The starting design was a 91-residue minibinder set against a TIGR02450 family Trp-rich protein from Burkholderiales.

Target sequence: MSATQMSFDAMSSKDKNLLSPKKLLLSKWTAVKPSHKRKHFLVSKVILPELPEAAIEFVELEAVFDQHSQIIPWRELKNTEVWLQGWV

Starting binder sequence: NNLKRVDLSILDEFVEKVKRETKNKDAYKPAKFLVKVLKIFYEEAYKEGEPEIFKSQFDILIEDFDEETKKILKEALELGKELYKKAKAAQ

This is the structural model for those sequences.
């Protein structure tokens, strides 16, 4: 029991994905539950923070069908109930 | 490496042709977006090989567009393929 508990605590720290702008820029995404025919998306912009040492927090996500653009926290892309990686 | 020196302006000219010649405004925005995507994949192809957009992902991407729009998007895809082949041949 103790080893399992410590393993969980170690996993919860520093697991954040600090992606470079190039890793998220141009990435392809599919909405699990599409609306308005907005099923496929592209990260069209990685929004740079005002302070150069600050972490990147936001991306611009653009729908393929109608080019609707939205700014989202990039960490939302980790939620597999909402987003699938790639165009599927 | 000559991939960076291939003139991509033919893709911009295509978008302007679509804007000028189509009465169906529904085709202009997706054509403009596809050309943007093709330019991005042209840069990726320079580094990593043939992009998946030239294979199976195109059909998935355009599934919900009407047939007139699909024809226009297929023309843009073929231009992108031709530019990619020219860039690879010049290496």
């Amino acid at each position: 029991m103790s080893a399992t508990q410590m393993s969980f605590d170690a996993m919860s720290s520093k697991d954040k994905n600090l992606l470079s702008p190039k890793k998220l820029l141009l990435s392809k995404w599919t909405a699990v539950k599409p609306s308005h025919k907005r099923k496929h998306f592209l990260v069209s912009k990685v929004i740079l923070p005002e302070l150069p040492e600050a972490a990147i927090e936001f991306v611009e996500l653009e729908a393929v069908f109608d080019q609707h653009s939205q700014i989202i926290p990039w960490r939302e892309l980790k939620n597999t109930e909402v987003w699938l990686q790639g165009w599927v | 490496n000559n991939l960076k020196r291939v003139d991509l302006s033919i893709l911009d000219e295509f978008v302007e042709k679509v804007k000028r010649e189509t009465k169906n405004k529904d085709a202009y925005k997706p054509a403009k977006f596809l050309v943007k995507v093709l330019k991005i994949f042209y840069e990726e192809a320079y580094k990593e090989g043939e992009p998946e957009i030239f294979k199976s992902q195109f059909d998935i991407l355009i599934e919900d567009f009407d047939e007139e729009t699909k024809k226009i998007l297929k023309e843009a895809l073929e231009l992108g393929k031709e530019l990619y082949k020219k860039a690879k041949a010049a290496q």

From the binder's second helix, Phe33 lay against target Leu42, Glu62, Val64 and Gln67, Lys36 formed a salt bridge with target Glu62, and Ile40 and Phe41 met target Leu26 and Lys28, respectively. Binder Gln57, in the third helix, rested on target Trp87. In the following loop, binder Ile60, Leu61, Asp64 and Phe65 together covered target His40, Val64, Phe65, Trp87 and Val88.

All structures and binding outcomes described here were computed, and none was measured. Each mutant was made from, and compared with, the best design up to that point, called the parent sequence.

## Mutant 1

Binder Pro30, which grazed target Gln67, was changed to Asn, and binder Gln57, which lay on target Trp87, to Ala. The mutant scored far below the parent sequence and could not be placed reliably on the target. Alanine may have left the tryptophan less covered, although the two mutations were not separated.

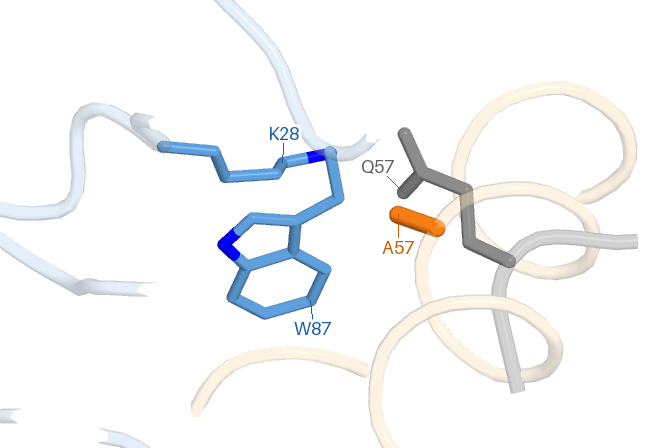
Gln57 to Ala, laid onto the parent pose near target Lys28 and Trp87, with the old side chain gray, the new one orange and target residues blue. Dashes in these pictures mark polar contacts in a single prediction; a bond that most other predictions lack is treated as absent in the text.

## Mutant 2

The binder mutations were Phe33 to Arg, Ile40 to Val and Phe65 to Arg. The old side chains had covered, respectively, the patch around target Leu42, target Leu26, and target Val64 and Phe65. The combination was predicted to impair binding severely, and no dependable pose emerged. Placing two charged groups against largely nonpolar surfaces was a likely cost.

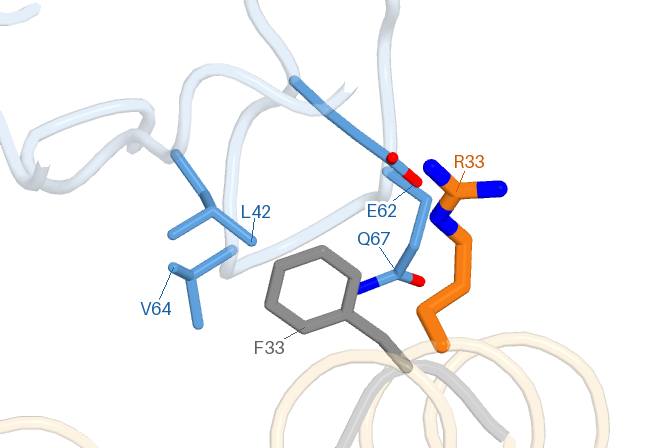
Phe33 to Arg, overlaid on the parent pose beside target Leu42, Glu62, Val64 and Gln67.

## Mutant 3

Ile60 to Thr, Asp64 to Met and Phe65 to Ile altered the binder loop where it met target His40, Val64, Phe65 and Val88. This mutant scored far below the parent sequence, with its placement uncertain. The smaller side chains at binder positions 60 and 65 may have offered too little nonpolar surface.

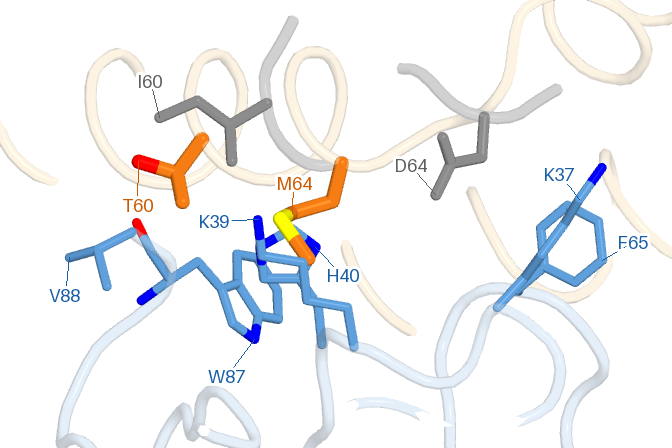
Asp64 to Met and Ile60 to Thr on the parent pose, with target residues including His40, Phe65 and Val88.

## Mutant 4

Phe33 to Tyr added a hydroxyl to the binder ring that lay against target Leu42, Glu62, Val64 and Gln67. Alone, it was predicted to impair binding greatly, and the starting design remained the parent sequence. No reliable complex was obtained. In this background, the hydroxyl may have lacked room or a well-placed hydrogen-bond partner.

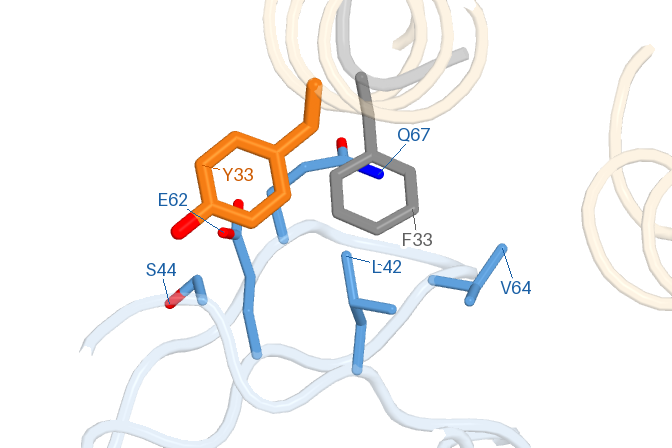
Phe33 to Tyr, laid onto the parent pose among target Leu42, Glu62, Val64 and Gln67.

## Mutant 5

Phe33 to Tyr was combined with Pro30 to Asn and Leu61 to Pro. Binder Phe33 and, lightly, Pro30 had both reached target Gln67, while binder Leu61 had touched target His40, Val64 and Trp87. The mutant scored far above the parent sequence and replaced it.

Binder Tyr33 hydrogen-bonded to target Glu62, which lost its salt bridge to binder Lys36. Binder Asn30 brushed target Phe65 and Gln67, and Pro61 sat against target His40 and Trp87. Elsewhere, target Lys28 gained a salt bridge from binder Asp59 and a hydrogen bond from the backbone of binder Ser56, and binder Phe41 reached target Leu26. Since tyrosine alone had been unfavorable, one or both accompanying mutations made the difference. Proline restricts the backbone and may have shaped the loop for this altered fit.

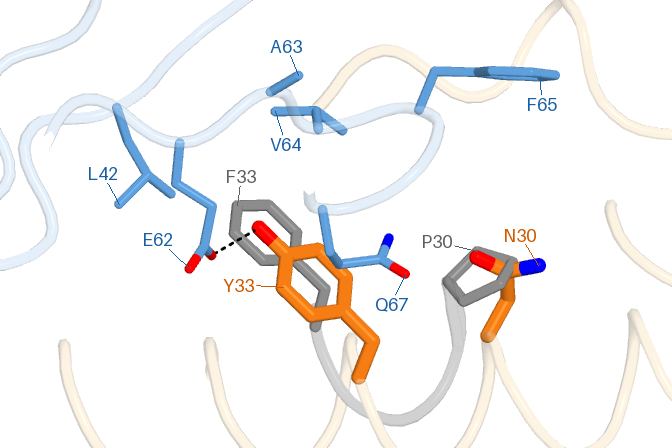
Phe33 to Tyr and Pro30 to Asn, with target residues including Glu62, Phe65 and Gln67.

## Mutant 6

Pro61 to Lys replaced the binder residue lying against target His40 and Trp87. The result scored far below the new parent sequence and lacked a trustworthy pose. A flexible, charged lysine probably supplied neither the compact packing nor the backbone restraint of proline.

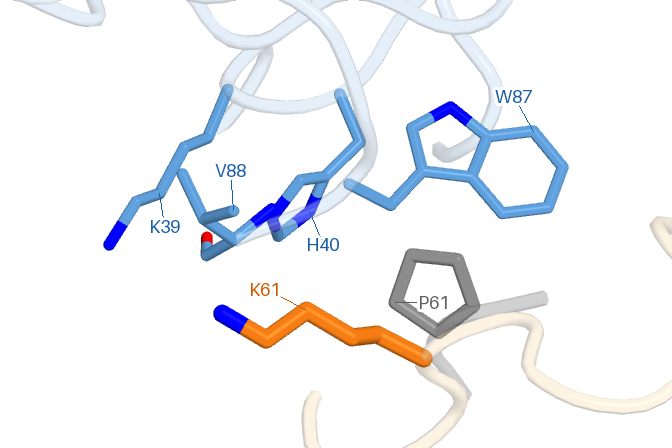
Pro61 to Lys on the parent pose, near target Lys39, His40, Trp87 and Val88.

## Mutant 7

The binder received Lys29 to Glu, Ile40 to Val and Asp64 to Gln. Lys29 had skimmed target Asp66 and Gln67, Ile40 had met target Leu26, and Asp64 had lain against target Lys37 and Phe65. The set was predicted to impair binding strongly, leaving the pose unresolved. Charge may have contributed, since an acid was added near target Asp66 and another removed near target Lys37.

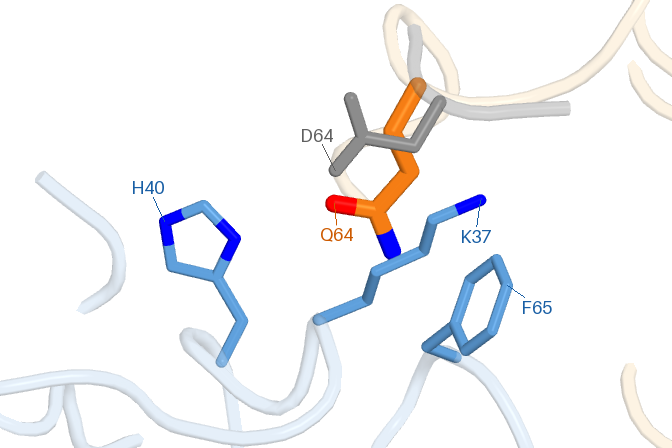
Asp64 to Gln, with target Lys37, His40 and Phe65.

## Mutant 8

Ile60 to Phe changed a binder loop residue in contact with target Val64 and Trp87. The mutant scored above the parent sequence, and the mutation was carried forward. Phe60 kept the same partners, so the gain probably came from a broader, flatter side chain fitting the valine and the indole ring more fully.

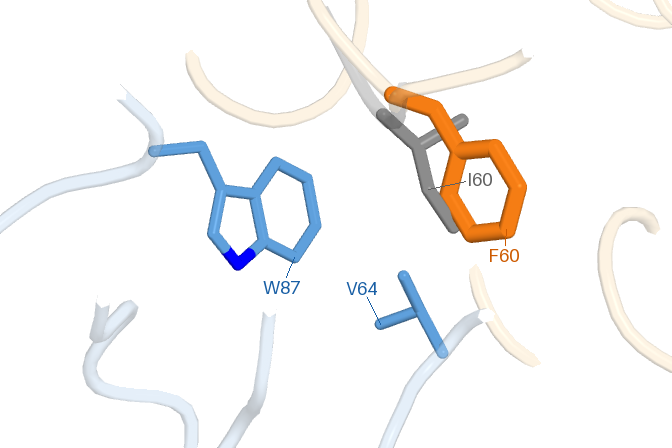
Ile60 to Phe beside target Val64 and Trp87.

## Mutant 9

Binder Asn30, in light contact with target Val64, Phe65 and Gln67, was changed to Asp, and binder Phe60, on target Val64 and Trp87, to Val. The pair scored far below the parent sequence and gave no reliable placement. Valine may have been too short to fill the site, and the added charge could also have been costly.

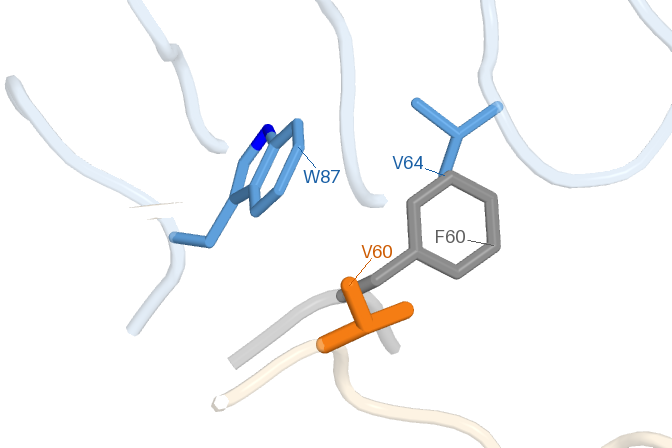
Phe60 to Val, overlaid on the parent pose with target Val64 and Trp87.

## Mutant 10

Pro61 to Lys was made in the binder now carrying Phe60, where the proline touched target His40, Val64 and Trp87. It was again predicted to impair binding severely. The binder adopted a different pose, in which Lys61 had no consistent partner. This supported the inference that proline helped seat the loop.

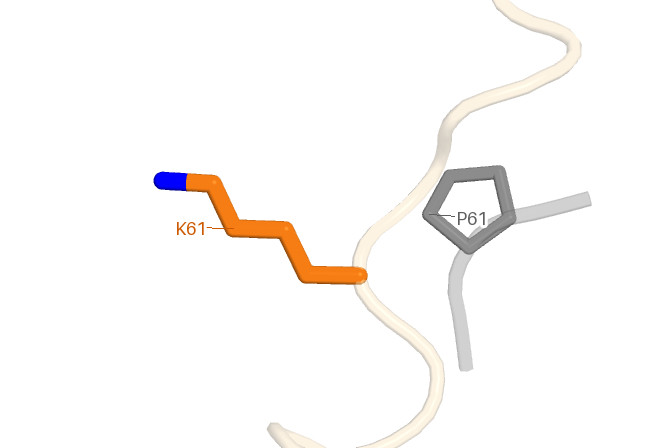
Pro61 to Lys, with the old binder laid onto the new pose and no target residue close enough to be drawn.

## Mutant 11

The binder mutations were Phe41 to Asn, Glu44 to Asp and Phe65 to Met. The first two positions had rested on target Leu26, and the third on the target's own Phe65. This mutant scored far below the parent sequence.

Binder Asn41 and Asp44 only grazed target Leu26, and Met65 held no steady contact. Packing was also lost between binder Tyr33 and target Glu62, and between binder Asp64 and target Phe65. Removing two rings and shortening a side chain apparently loosened the interface broadly.

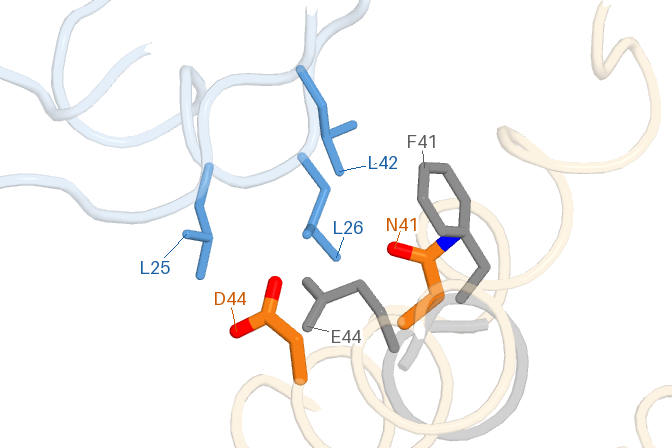
Phe41 to Asn and Glu44 to Asp, with target Leu25, Leu26 and Leu42.

## Mutant 12

Glu44 to Val, Pro61 to Ser and Asp64 to Ile changed binder residues touching, respectively, target Leu26, the patch around target Trp87, and target Lys37 and Phe65. Together they were predicted to impair binding greatly, and the pose was uncertain. A more flexible loop or the loss of an acid beside target Lys37 could have been responsible.

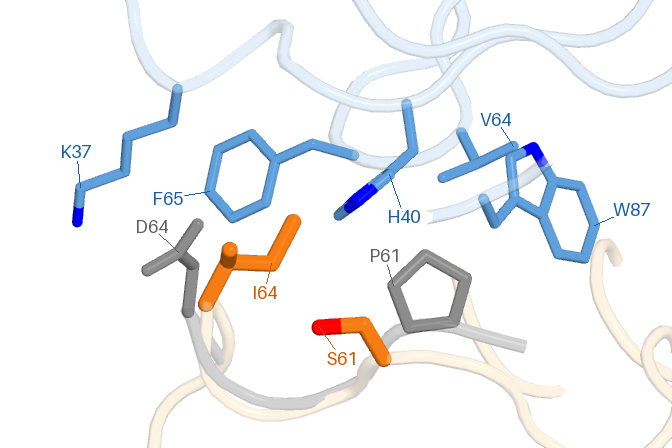
Pro61 to Ser and Asp64 to Ile on the parent pose, near target Lys37, His40, Val64, Phe65 and Trp87.

## Mutant 13

The binder received Tyr33 to Leu, Phe41 to Trp and Pro61 to Met. Tyr33 had hydrogen-bonded to target Glu62, Phe41 had met target Leu26, and Pro61 had touched target His40, Val64 and Trp87. The mutant scored far below the parent sequence, without a credible pose. Leucine could not supply the hydrogen bond, though the bulkier tryptophan or the missing proline may have mattered as much.

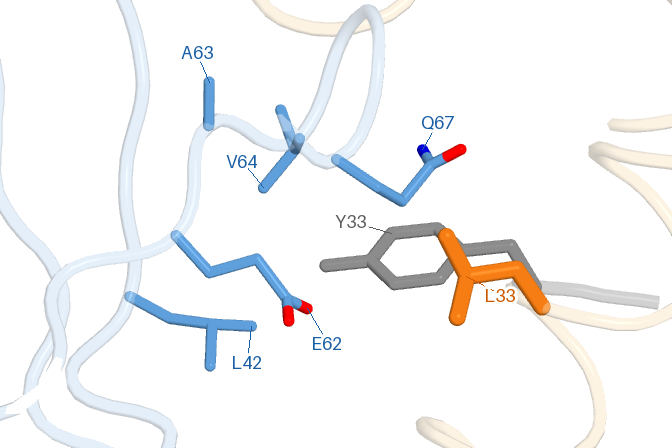
Tyr33 to Leu, laid onto the parent pose among target Leu42, Glu62, Val64 and Gln67.

## Mutant 14

Phe41 to Met, Phe60 to Tyr and Asp64 to Glu altered the binder's contacts with target Leu26, with Val64 and Trp87, and with Lys37 and Phe65, respectively. The mutant scored about level with the parent sequence, which was retained.

The new side chains kept those partners, except that binder Glu64 no longer met target Lys37. Hydrogen bonds appeared from binder Asn30 to target Gln67 and from binder Gln57 to the backbone of target Leu26. Meanwhile, binder Tyr33 lost its packing on target Val64, as did binder Glu44 on target Leu26. These gains and losses may have roughly cancelled.

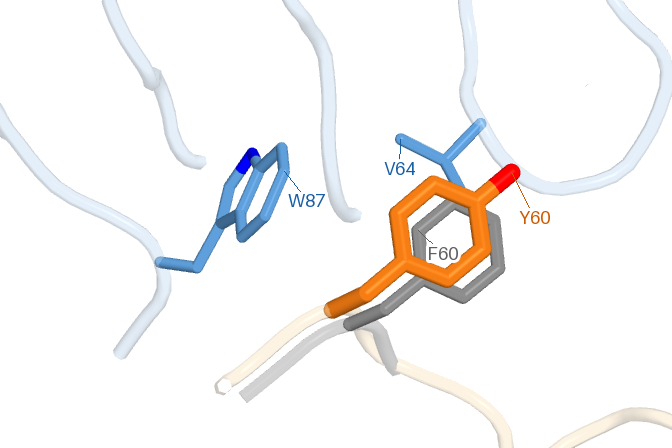
Phe60 to Tyr beside target Val64 and Trp87.

## Mutant 15

Lys29 to Pro and Gln57 to Glu were combined with Asp64 to Glu. Binder Lys29 had brushed target Asp66 and Gln67, Gln57 had brushed target Trp87, and Asp64 had rested on target Lys37 and Phe65. The combination was predicted to impair binding severely, and no dependable complex emerged. Because Glu64 had been tolerated in mutant 14, likelier causes were a proline disturbing the second helix or the new charge at position 57.

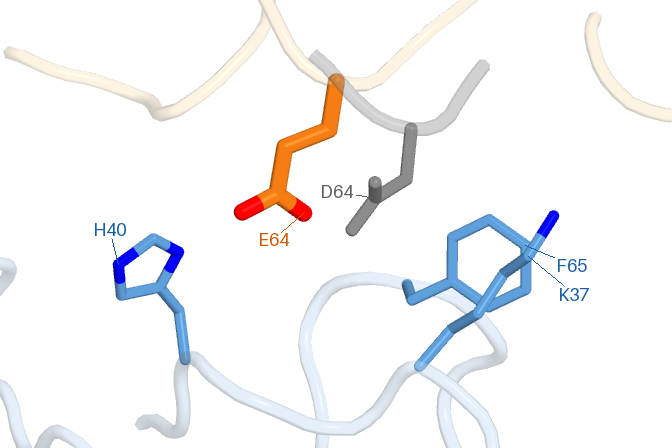
Asp64 to Glu, with target Lys37, His40 and Phe65.

## Mutant 16

Ile40 to Leu and Glu44 to Lys changed two binder residues a helical turn apart, both lying on target Leu26. The pair was predicted to improve binding, and this mutant became the parent sequence. Both new residues still touched that leucine, so the contacts did not explain the gain. Leucine's different branching or lysine's long aliphatic stem may have fitted it more closely.

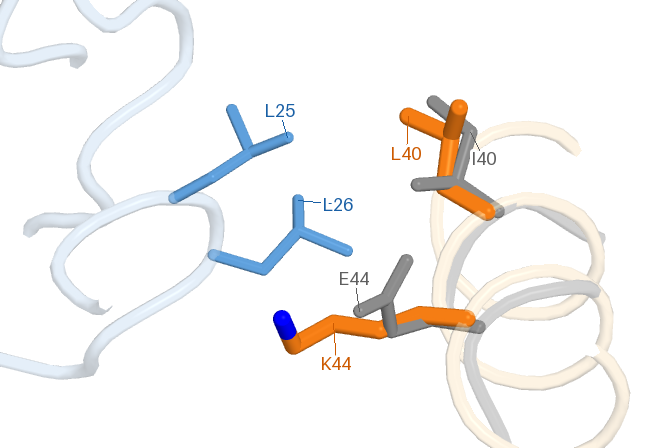
Glu44 to Lys and Ile40 to Leu, with target Leu25 and Leu26.

## Mutant 17

Binder Asp59, salt-bridged to target Lys28, was changed to Ser, and binder Pro61, against target His40, Val64 and Trp87, to Glu. The mutant scored far below the parent sequence and could not be positioned with confidence. Losing the ion pair may have contributed, but the earlier results with Lys61 suggested that replacing proline with a charged residue could suffice.

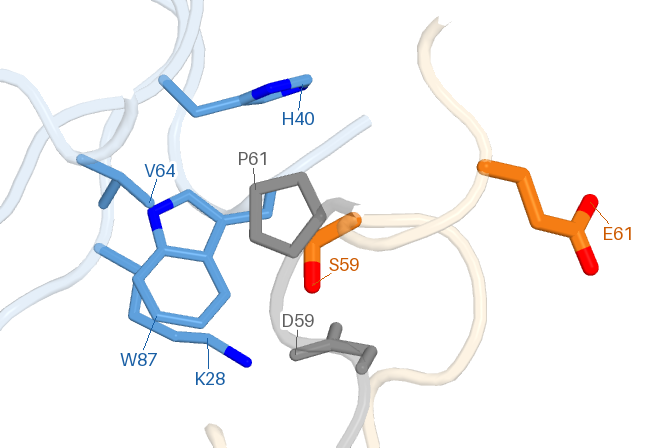
Asp59 to Ser and Pro61 to Glu on the parent pose, near target Lys28, His40, Val64 and Trp87.

## Mutant 18

Asp59 to Asn put a neutral amide in place of the binder acid paired with target Lys28. Predicted binding was essentially unchanged, and the parent sequence was kept. Asn59 hydrogen-bonded to target Lys28 and to the backbone of target Trp87, and also lay against that tryptophan. These contacts apparently compensated for the salt bridge.

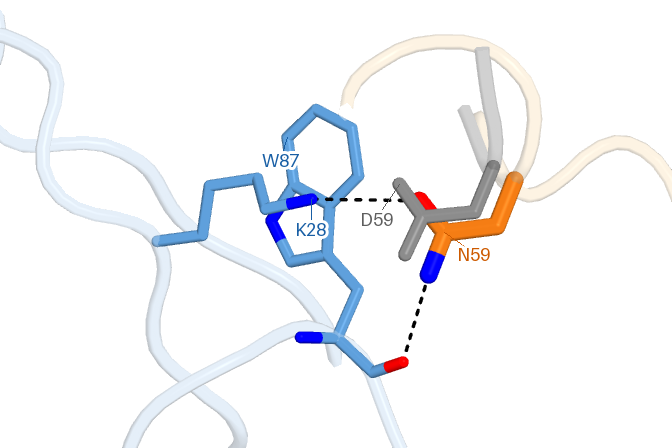
Asp59 to Asn, with target Lys28 and Trp87.

## The final design and the target's preferences

The best design overall was mutant 16, which scored far above the start and had a confidently predicted interface. It carried Pro30 to Asn, Phe33 to Tyr, Ile40 to Leu, Glu44 to Lys, Ile60 to Phe and Leu61 to Pro.

Final binder sequence: NNLKRVDLSILDEFVEKVKRETKNKDAYKNAKYLVKVLKLFYEKAYKEGEPEIFKSQFDFPIEDFDEETKKILKEALELGKELYKKAKAAQ

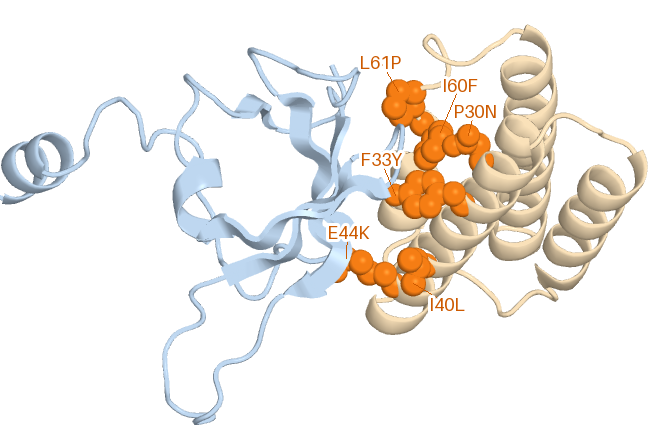
The whole final complex, with the target pale blue, the binder pale orange and side chains that differ from the start as orange spheres.

Along the binder's second helix, the predictions favored Tyr33 hydrogen-bonded to target Glu62, although only in designs that also had Asn30 and Pro61. They also favored substantial nonpolar surface against target Leu26, supplied by binder Leu40, Phe41 and probably the stem of Lys44.

In the binder loop, they favored an aromatic ring at position 60 against target Val64 and Trp87, with proline at 61 also reaching target His40. Target Lys28 was served by the backbone of binder Ser56 and by either Asp or Asn at 59. Binder Asp64 and Phe65 covered target Phe65, with the acid also beside target Lys37. Met41, Tyr60 and Glu64 were tolerated together in the binder.

The clearest mutation to avoid was Pro61 to Lys, and every combination that removed this proline also scored far lower. Less directly, because other mutations accompanied them, the predictions argued against small side chains at binder positions 41 and 60 and against losing the aromatic rings at 33 and 65.